Q: How does a binder grip the face of a beta sheet, where greasy side chains lie among polar ones and any polar group stripped of water needs a new partner? That is the problem for this nanobody against a UPF0033 domain-containing protein from Acetobacteraceae.

The target is: MQDNRVPDTVMLDITGEKCPMTFVRTRLALDGLLPGGLLAVHLRGAEPHKNVTQSVRALGHLILADQAELDGTFVLTIQKKLVAPPSA

The starting nanobody, numbered sequentially along its chain, is: QGQLVESGGGLVQPGGSLRLSCADAGSTFSTSILGWYRQAPGKERELVARINSEDEASYADFVKGRFTISRDNAKSTLYLQMNSLKPEDTAMYYCAKIEYSLSRGLQSYWGQGTRVTVSA

Here is the predicted structure of the unmutated complex.
């Protein structure tokens, strides 16, 4: 059993971005995932870290891990919300 | 490492219960993201439940309160308590461990699965 399909996990590096593009890029990546899919976001700075964290939670997604790195960056591992079934 | 071993599957009548276990021989159990998936014949694998290192759990909609995911860090074991089982729950059940590092990104480790059959 080897299933490393891209829709299950995606990695996004936005360490070179500033708000609001940090959230815009993160939102777009989450929109492309199936429910329960995982996104790892690498970002820089306390303000993007706070804003992205708060924003993805407000959208109903779950933060599974939040790792601070020594270089002033952070990695958030986010689960696409599970409660968004097809509207049909 | 892929050192996850599932157990606890079997044949059970509708309405019955089973408790699945997933033992992890690796050293990262307590800090990992853990989950249960299932795959029925002719269907795609689907997420059943996931739990993070802070013991926050999430469940697929079809679970509807019937299953409970939990972990025991002292035993490095992940559990899935399945109650009120239905024939639709018949599938191979897999555990997964997900780890993140900057050098390797997200890494997934999977067990070989344990079979659950729900029939009269």

A: It has to match both shape and chemistry. Each round compares a variant with the incumbent, the best design so far, and all swaps are in the binder. Every structure, gain, loss and tie here is computed rather than measured.

Q: The first round swaps isoleucine 33 to leucine in CDR1 and glycine 105 to arginine in CDR3. Ile33 rests on the target's Leu64 and Thr77, and Gly105 grazes its Met11. What's the effect on binding?

A: Strongly negative, by prediction. No reliable pose emerges, so contacts cannot say which swap is responsible.

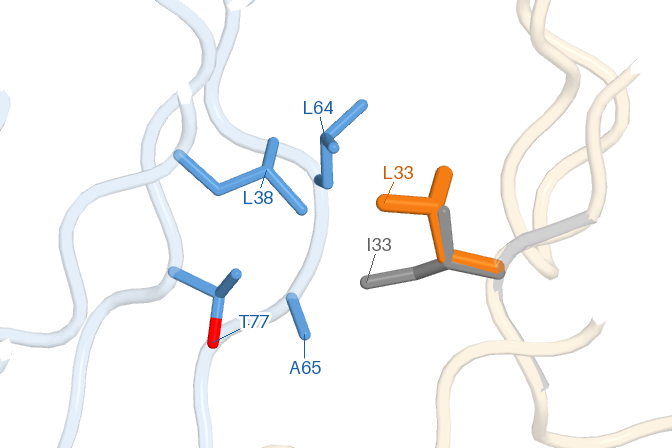
Isoleucine 33 to leucine, overlaid on the earlier pose, with the old side chain gray, the new orange, and target Leu64 and Thr77 blue. The close-ups each come from a single predicted structure, whose polar contacts are dashed; the description keeps to bonds found in a majority of the models.

Q: Ser58 in CDR2 hydrogen-bonds to target Gln79. Does serine 58 to phenylalanine improve binding?

A: No, predicted binding declines. The ring reaches target Leu62 and Leu64, but the hydrogen bond goes, and binder Leu106 leaves target Thr9. The added grease apparently doesn't repay those losses.

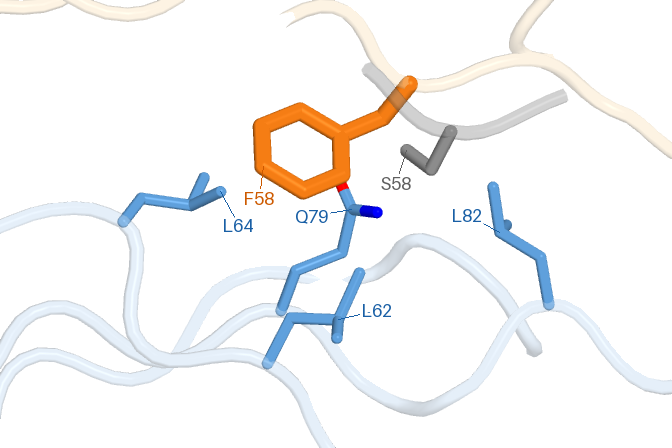
Serine 58 to phenylalanine, with target Leu62, Leu64 and Gln79.

Q: Binder Asn52 leans on target Leu64, and binder Ile98 on target Leu38. Is asparagine 52 to isoleucine, with isoleucine 98 to tyrosine, worth pursuing?

A: No, it is predicted to bind far worse, with no dependable placement. Lost polarity at 52 or extra bulk at 98 could be the cause.

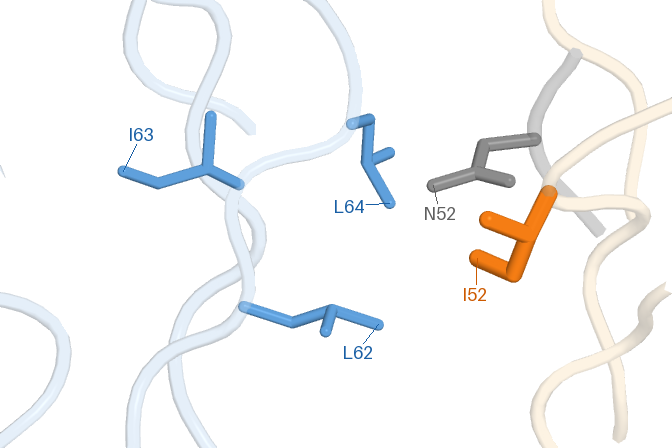
Asparagine 52 to isoleucine, with target Leu62, Ile63 and Leu64.

Q: Does asparagine 52 to methionine alone, at that same Leu64 contact, raise, lower or preserve binding?

A: It lowers predicted binding sharply and leaves the pose uncertain. Despite the neighboring leucine, this spot may need a short, polar side chain.

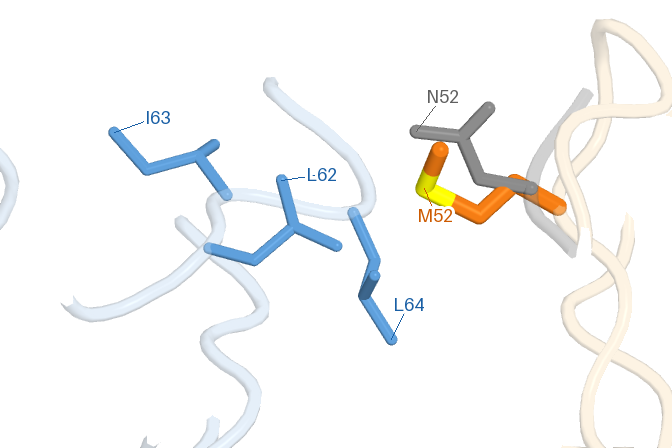
Asparagine 52 to methionine, beside target Ile63 and Leu64.

Q: Take asparagine 52 to tyrosine with serine 58 to isoleucine, changing the residues that meet target Leu64 and Gln79. Does the target get a stronger partner?

A: No, a much weaker one is expected, without a credible pose. Both small polar groups give way to bulk, though their separate costs are unknown.

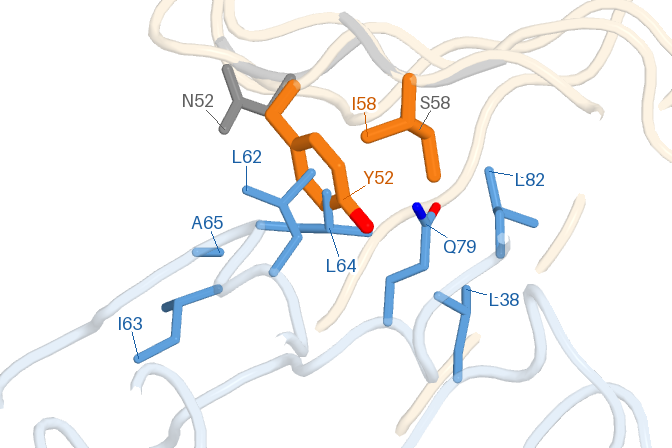
Asparagine 52 to tyrosine and serine 58 to isoleucine, overlaid on the earlier pose near target Leu64 and Gln79.

Q: Arg50 in CDR2 hydrogen-bonds to the target's Gly36 backbone and Gln79, and lies against its Leu38. Should I expect arginine 50 to proline to leave binding intact?

A: Expect a large change for the worse. The binder finds no settled position. Proline lacks a backbone NH and may distort the strand supporting CDR2.

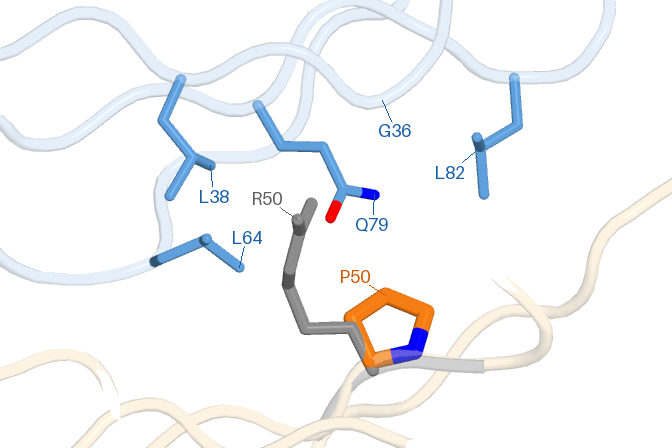
Arginine 50 to proline, overlaid on the earlier pose near target Gly36, Leu38 and Gln79.

Q: What's the effect of arginine 50 to leucine, given those same bonds to Gly36 and Gln79?

A: Neutral, as computed. Leu50 sits against target Leu64 and Gln79. Elsewhere, binder Ile33 reaches target Ala65, while binder Ser108 and Trp110 bond to the target backbone at Asn4 and Asp3. These gains may offset arginine's lost bonds. The starting design remains the incumbent.

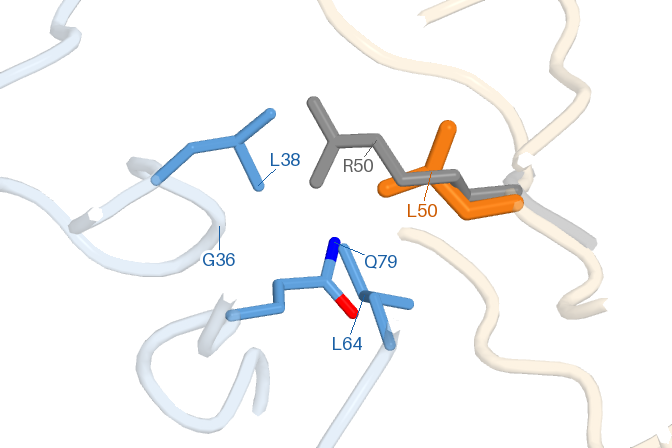
Arginine 50 to leucine, with target Gly36, Leu64 and Gln79.

Q: In CDR3, Tyr100 covers target Ala40 and Val75, and Ser108 just brushes target Asn4. Does tyrosine 100 to phenylalanine, with serine 108 to lysine, improve binding?

A: Yes, predicted binding improves, and both swaps carry forward. Phe100 keeps those contacts, adds target Met11 and makes a backbone hydrogen bond with target Gln67. Lys108 forms a salt bridge with target Asp8. That charge pairing plausibly helps, but this round cannot divide the credit.

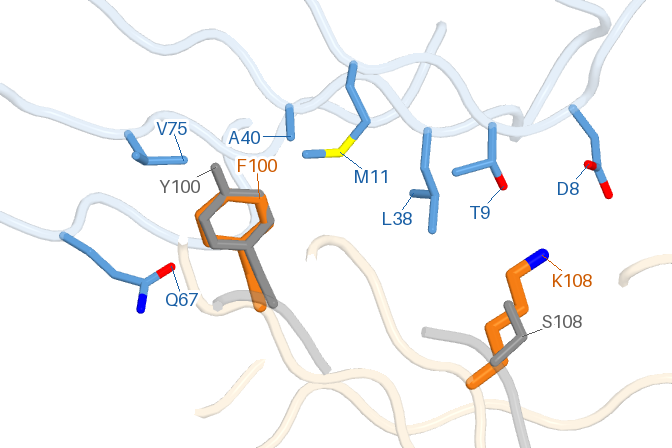
Tyrosine 100 to phenylalanine and serine 108 to lysine, with target Asp8, Met11, Ala40 and Val75.

Q: Leu106 in CDR3 now touches target Thr9, Met11, Leu38 and Ala40. Is leucine 106 to phenylalanine worth pursuing?

A: Yes, it is predicted to bind far better and becomes the incumbent. The ring keeps target Thr9, Leu38 and Ala40 and trades Met11 for Thr77. A broad, flat side chain probably covers this patch of sheet more fully.

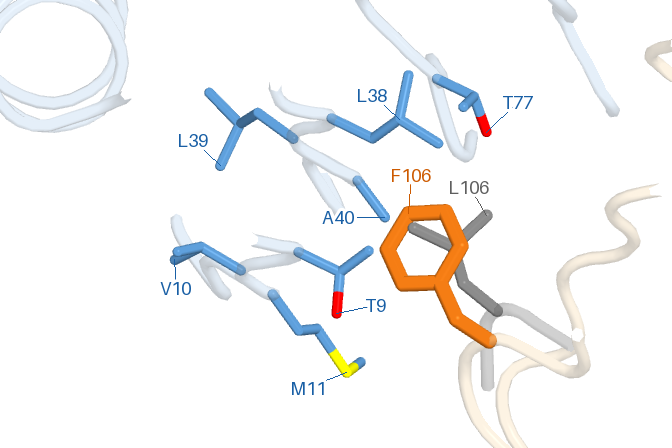
Leucine 106 to phenylalanine, with target Thr9, Leu38, Ala40 and Thr77.

Q: Binder Phe100 lies over target Met11, Ala40 and Val75. Does reverting phenylalanine 100 to tyrosine raise, lower or preserve binding?

A: It preserves predicted binding, so Phe100 stays. Tyrosine covers the same residues, with a backbone bond to target Gln67. The hydroxyl seems unimportant, which hints that Lys108 supplies the earlier paired gain.

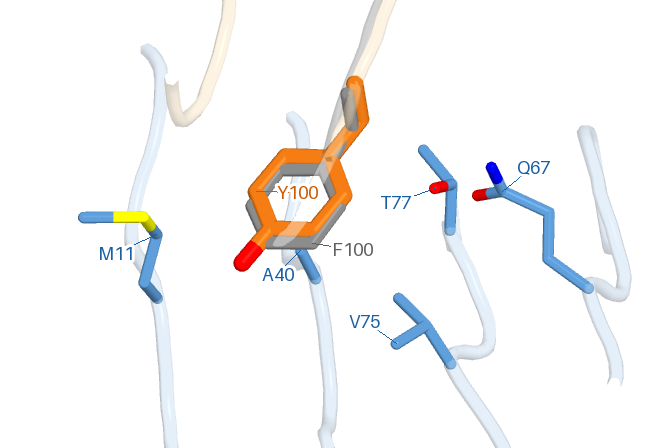
Phenylalanine 100 to tyrosine, with target Met11, Ala40, Gln67 and Val75.

Q: In this incumbent's model, Lys108 rests against target Val6 and Thr9. Does lysine 108 to arginine make a stronger partner?

A: No, an equivalent one by prediction, and lysine stays. Arginine touches target Pro7 instead. Either long, positive side chain seems acceptable here, and the Asp8 salt bridge is not a constant feature.

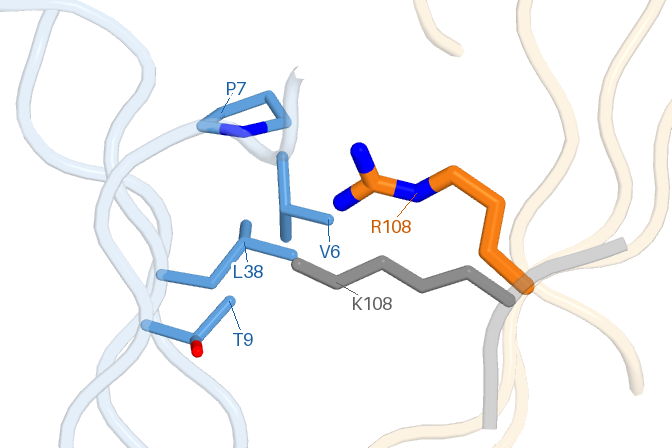
Lysine 108 to arginine, with target Val6, Pro7 and Thr9.

Q: Binder Ile33 meets target Leu64, and binder Leu102 meets target His42, Glu69 and Val75. Should isoleucine 33 to histidine, with leucine 102 to phenylalanine, leave binding intact?

A: Expect it to change, much for the worse. No trustworthy pose remains. Either ring might fit poorly where an aliphatic side chain sits, but no contacts show this.

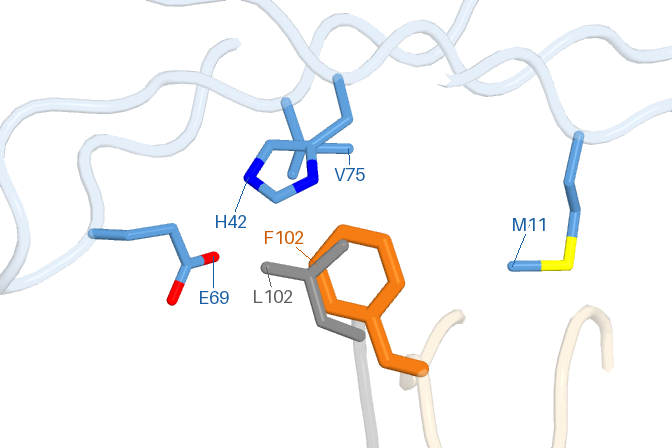
Leucine 102 to phenylalanine, with target His42, Glu69 and Val75.

Q: Binder Arg50 and Ser58 both bond to target Gln79, and Arg50 also holds its Gly36, Leu38 and Leu64. What's the effect of arginine 50 to lysine with serine 58 to lysine?

A: Strongly negative in the prediction. The binder shifts, Lys50 has no lasting contact, and Lys58 only skims target Leu82 and Val83. Binder Leu47 and Ile98 lose contacts, although Ile33 and Phe106 gain some. Positive charge alone apparently cannot replace the original arrangement.

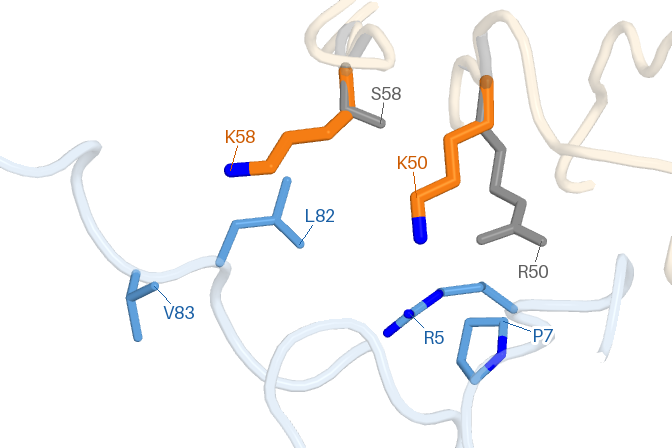
Arginine 50 to lysine and serine 58 to lysine, with the old binder overlaid on the new pose near target Leu82 and Val83.

Q: Binder Asn52 now bonds to the target's Ile63 backbone while touching Leu64, and Ser58 still bonds to its Gln79. Does asparagine 52 to arginine, with serine 58 to arginine, improve binding?

A: No, modelled binding declines steeply. Arg52 touches target Leu64 and Arg58 target Leu62, but both hydrogen bonds vanish, and binder Arg50 loses its packing against Gln79. The arginines are probably too long for these close polar contacts.

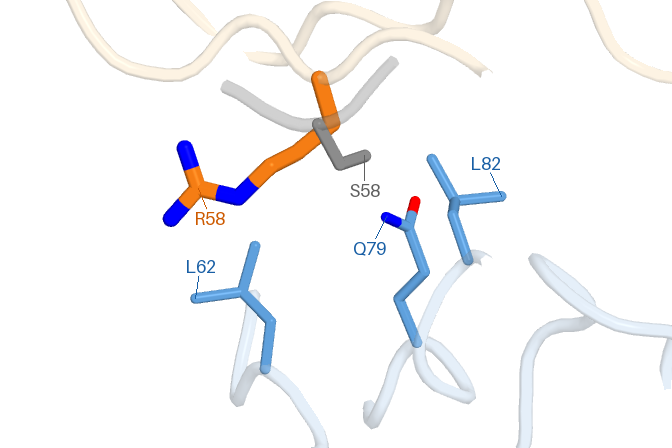
Serine 58 to arginine, with target Leu62, Gln79 and Leu82.

Q: Consider asparagine 52 to valine, beside target Ile63 and Leu64, with phenylalanine 106 to histidine, over target Thr9, Leu38, Ala40 and Thr77. Is it worth pursuing?

A: No, its computed binding is far worse and its placement unresolved. Valine cannot make a side-chain hydrogen bond, and histidine brings polarity to a largely greasy patch. Either could hurt.

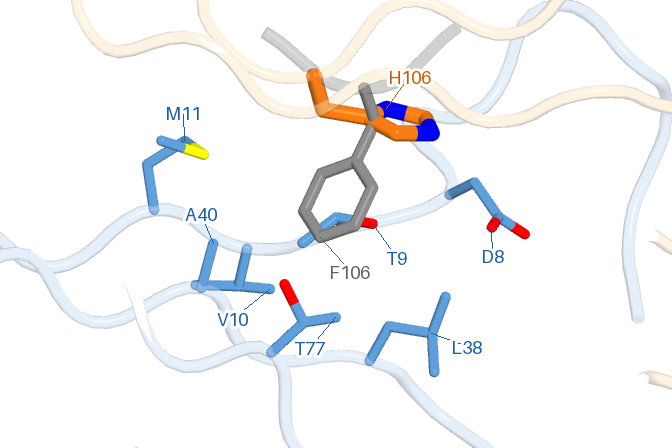
Phenylalanine 106 to histidine, with target Thr9, Leu38, Ala40 and Thr77.

Q: Does phenylalanine 106 to proline alone, on that same patch, raise, lower or preserve binding?

A: It greatly lowers predicted binding, with no convincing pose. Proline removes the aromatic surface and may also bend CDR3 out of shape.

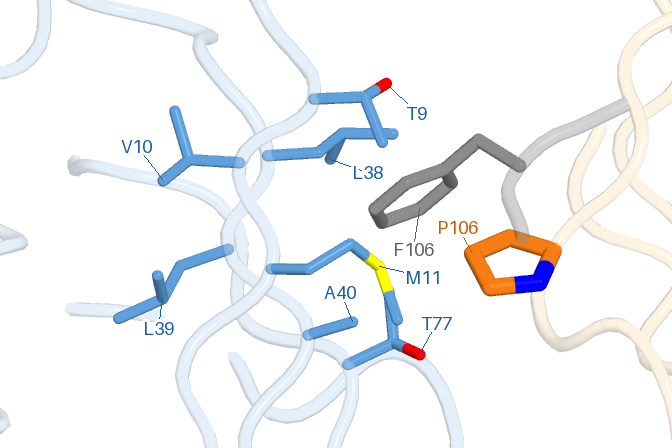
Phenylalanine 106 to proline, with target Leu38, Ala40 and Thr77.

Q: What about leucine 102 to valine, at target His42, Glu69 and Val75, with phenylalanine 106 to tyrosine, on the patch from Thr9 to Thr77? Is that a stronger partner?

A: No, a far weaker one is predicted. Val102 keeps only target His42, while Tyr106 gains target Met11 but loses Leu38 and Thr77. Valine may be too short, or the hydroxyl awkward to bury, or both.

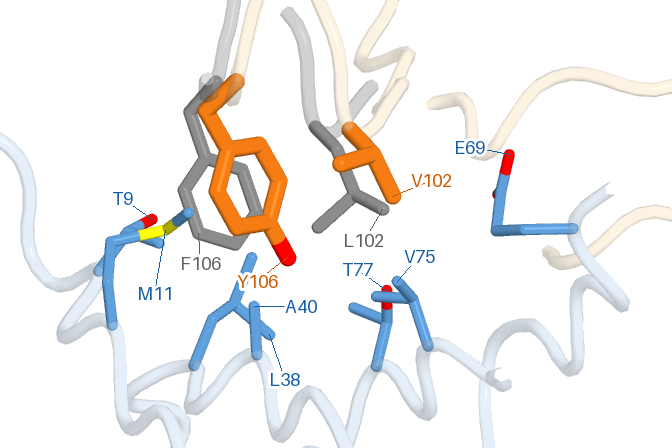
Leucine 102 to valine and phenylalanine 106 to tyrosine, with target Leu38, Glu69, Val75 and Thr77.

Q: Neither Ser32 in CDR1 nor Glu99 in CDR3 steadily touches the target. Should serine 32 to alanine, with glutamate 99 to leucine, leave binding intact?

A: Expect a change for the better, and both swaps join the incumbent. Neither new residue has a steady target contact, so there is no direct explanation. Binder Asn52 now bonds to the target's Leu64 backbone, Phe106 adds target Leu39, and Leu47 leaves target Leu82. The swaps may help the loops settle.

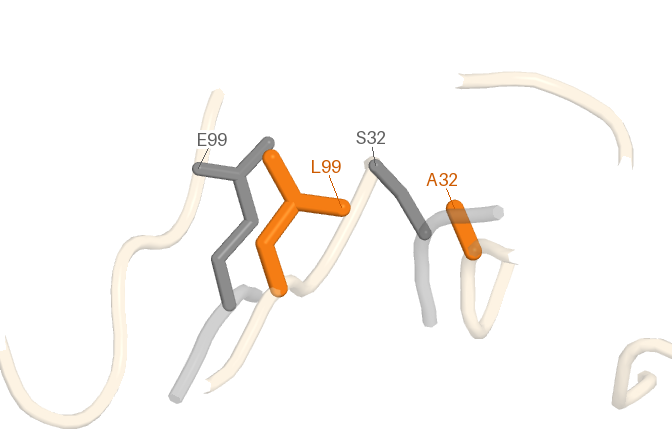
Serine 32 to alanine and glutamate 99 to leucine, with no target residue close enough to draw.

Q: Binder Phe106 now spans target Thr9, Leu38, Leu39, Ala40 and Thr77. What's the effect of phenylalanine 106 to leucine?

A: Strongly negative, as modelled. Leucine picks up target Met11 but loses Leu39 and Thr77, and binder Leu102 slips off target Val75. The ring's breadth again seems to matter, and Phe106 stays.

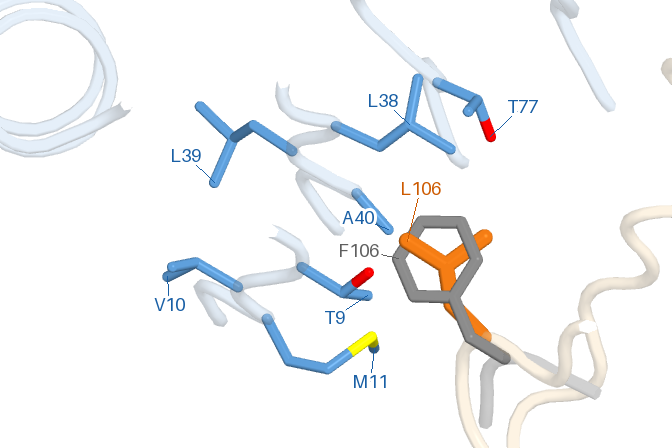
Phenylalanine 106 to leucine, with target Met11, Leu39 and Thr77.

Q: Which design comes out best?

A: The one carrying Ala32, Leu99, Phe100, Phe106 and Lys108. It is predicted to bind far better than the start, with a confidently modelled interface.

Its sequence is: QGQLVESGGGLVQPGGSLRLSCADAGSTFSTAILGWYRQAPGKERELVARINSEDEASYADFVKGRFTISRDNAKSTLYLQMNSLKPEDTAMYYCAKILFSLSRGFQKYWGQGTRVTVSA

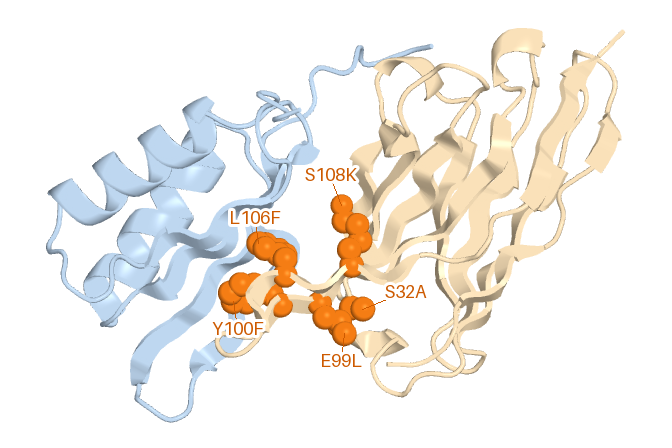
The final complex, with the target pale blue, the binder pale orange and the changed side chains as orange spheres.

Q: So what does this target want from a binder?

A: The predictions favor hydrophobic cover across its sheet, above all Phe106 over target Thr9, Leu38, Leu39, Ala40 and Thr77. Either phenylalanine or tyrosine suits binder position 100. Binder Ile33, Ile98 and Leu102 complete the cover, though none is tested alone.

Beside that, they favor small polar residues in CDR2: Asn52 against the target backbone and Ser58 at target Gln79. Binder Arg50 adds hydrogen bonds, although leucine does about as well. At the edge, lysine or arginine suits 108, near target Asp8, and the binder's framework Glu44 pairs with target Arg5. Away from the contacts, Ala32 and Leu99 are favored as a pair.

They disfavor proline at 50 or 106, leucine in place of the ring at 106, and long or greasy replacements at 52 and 58.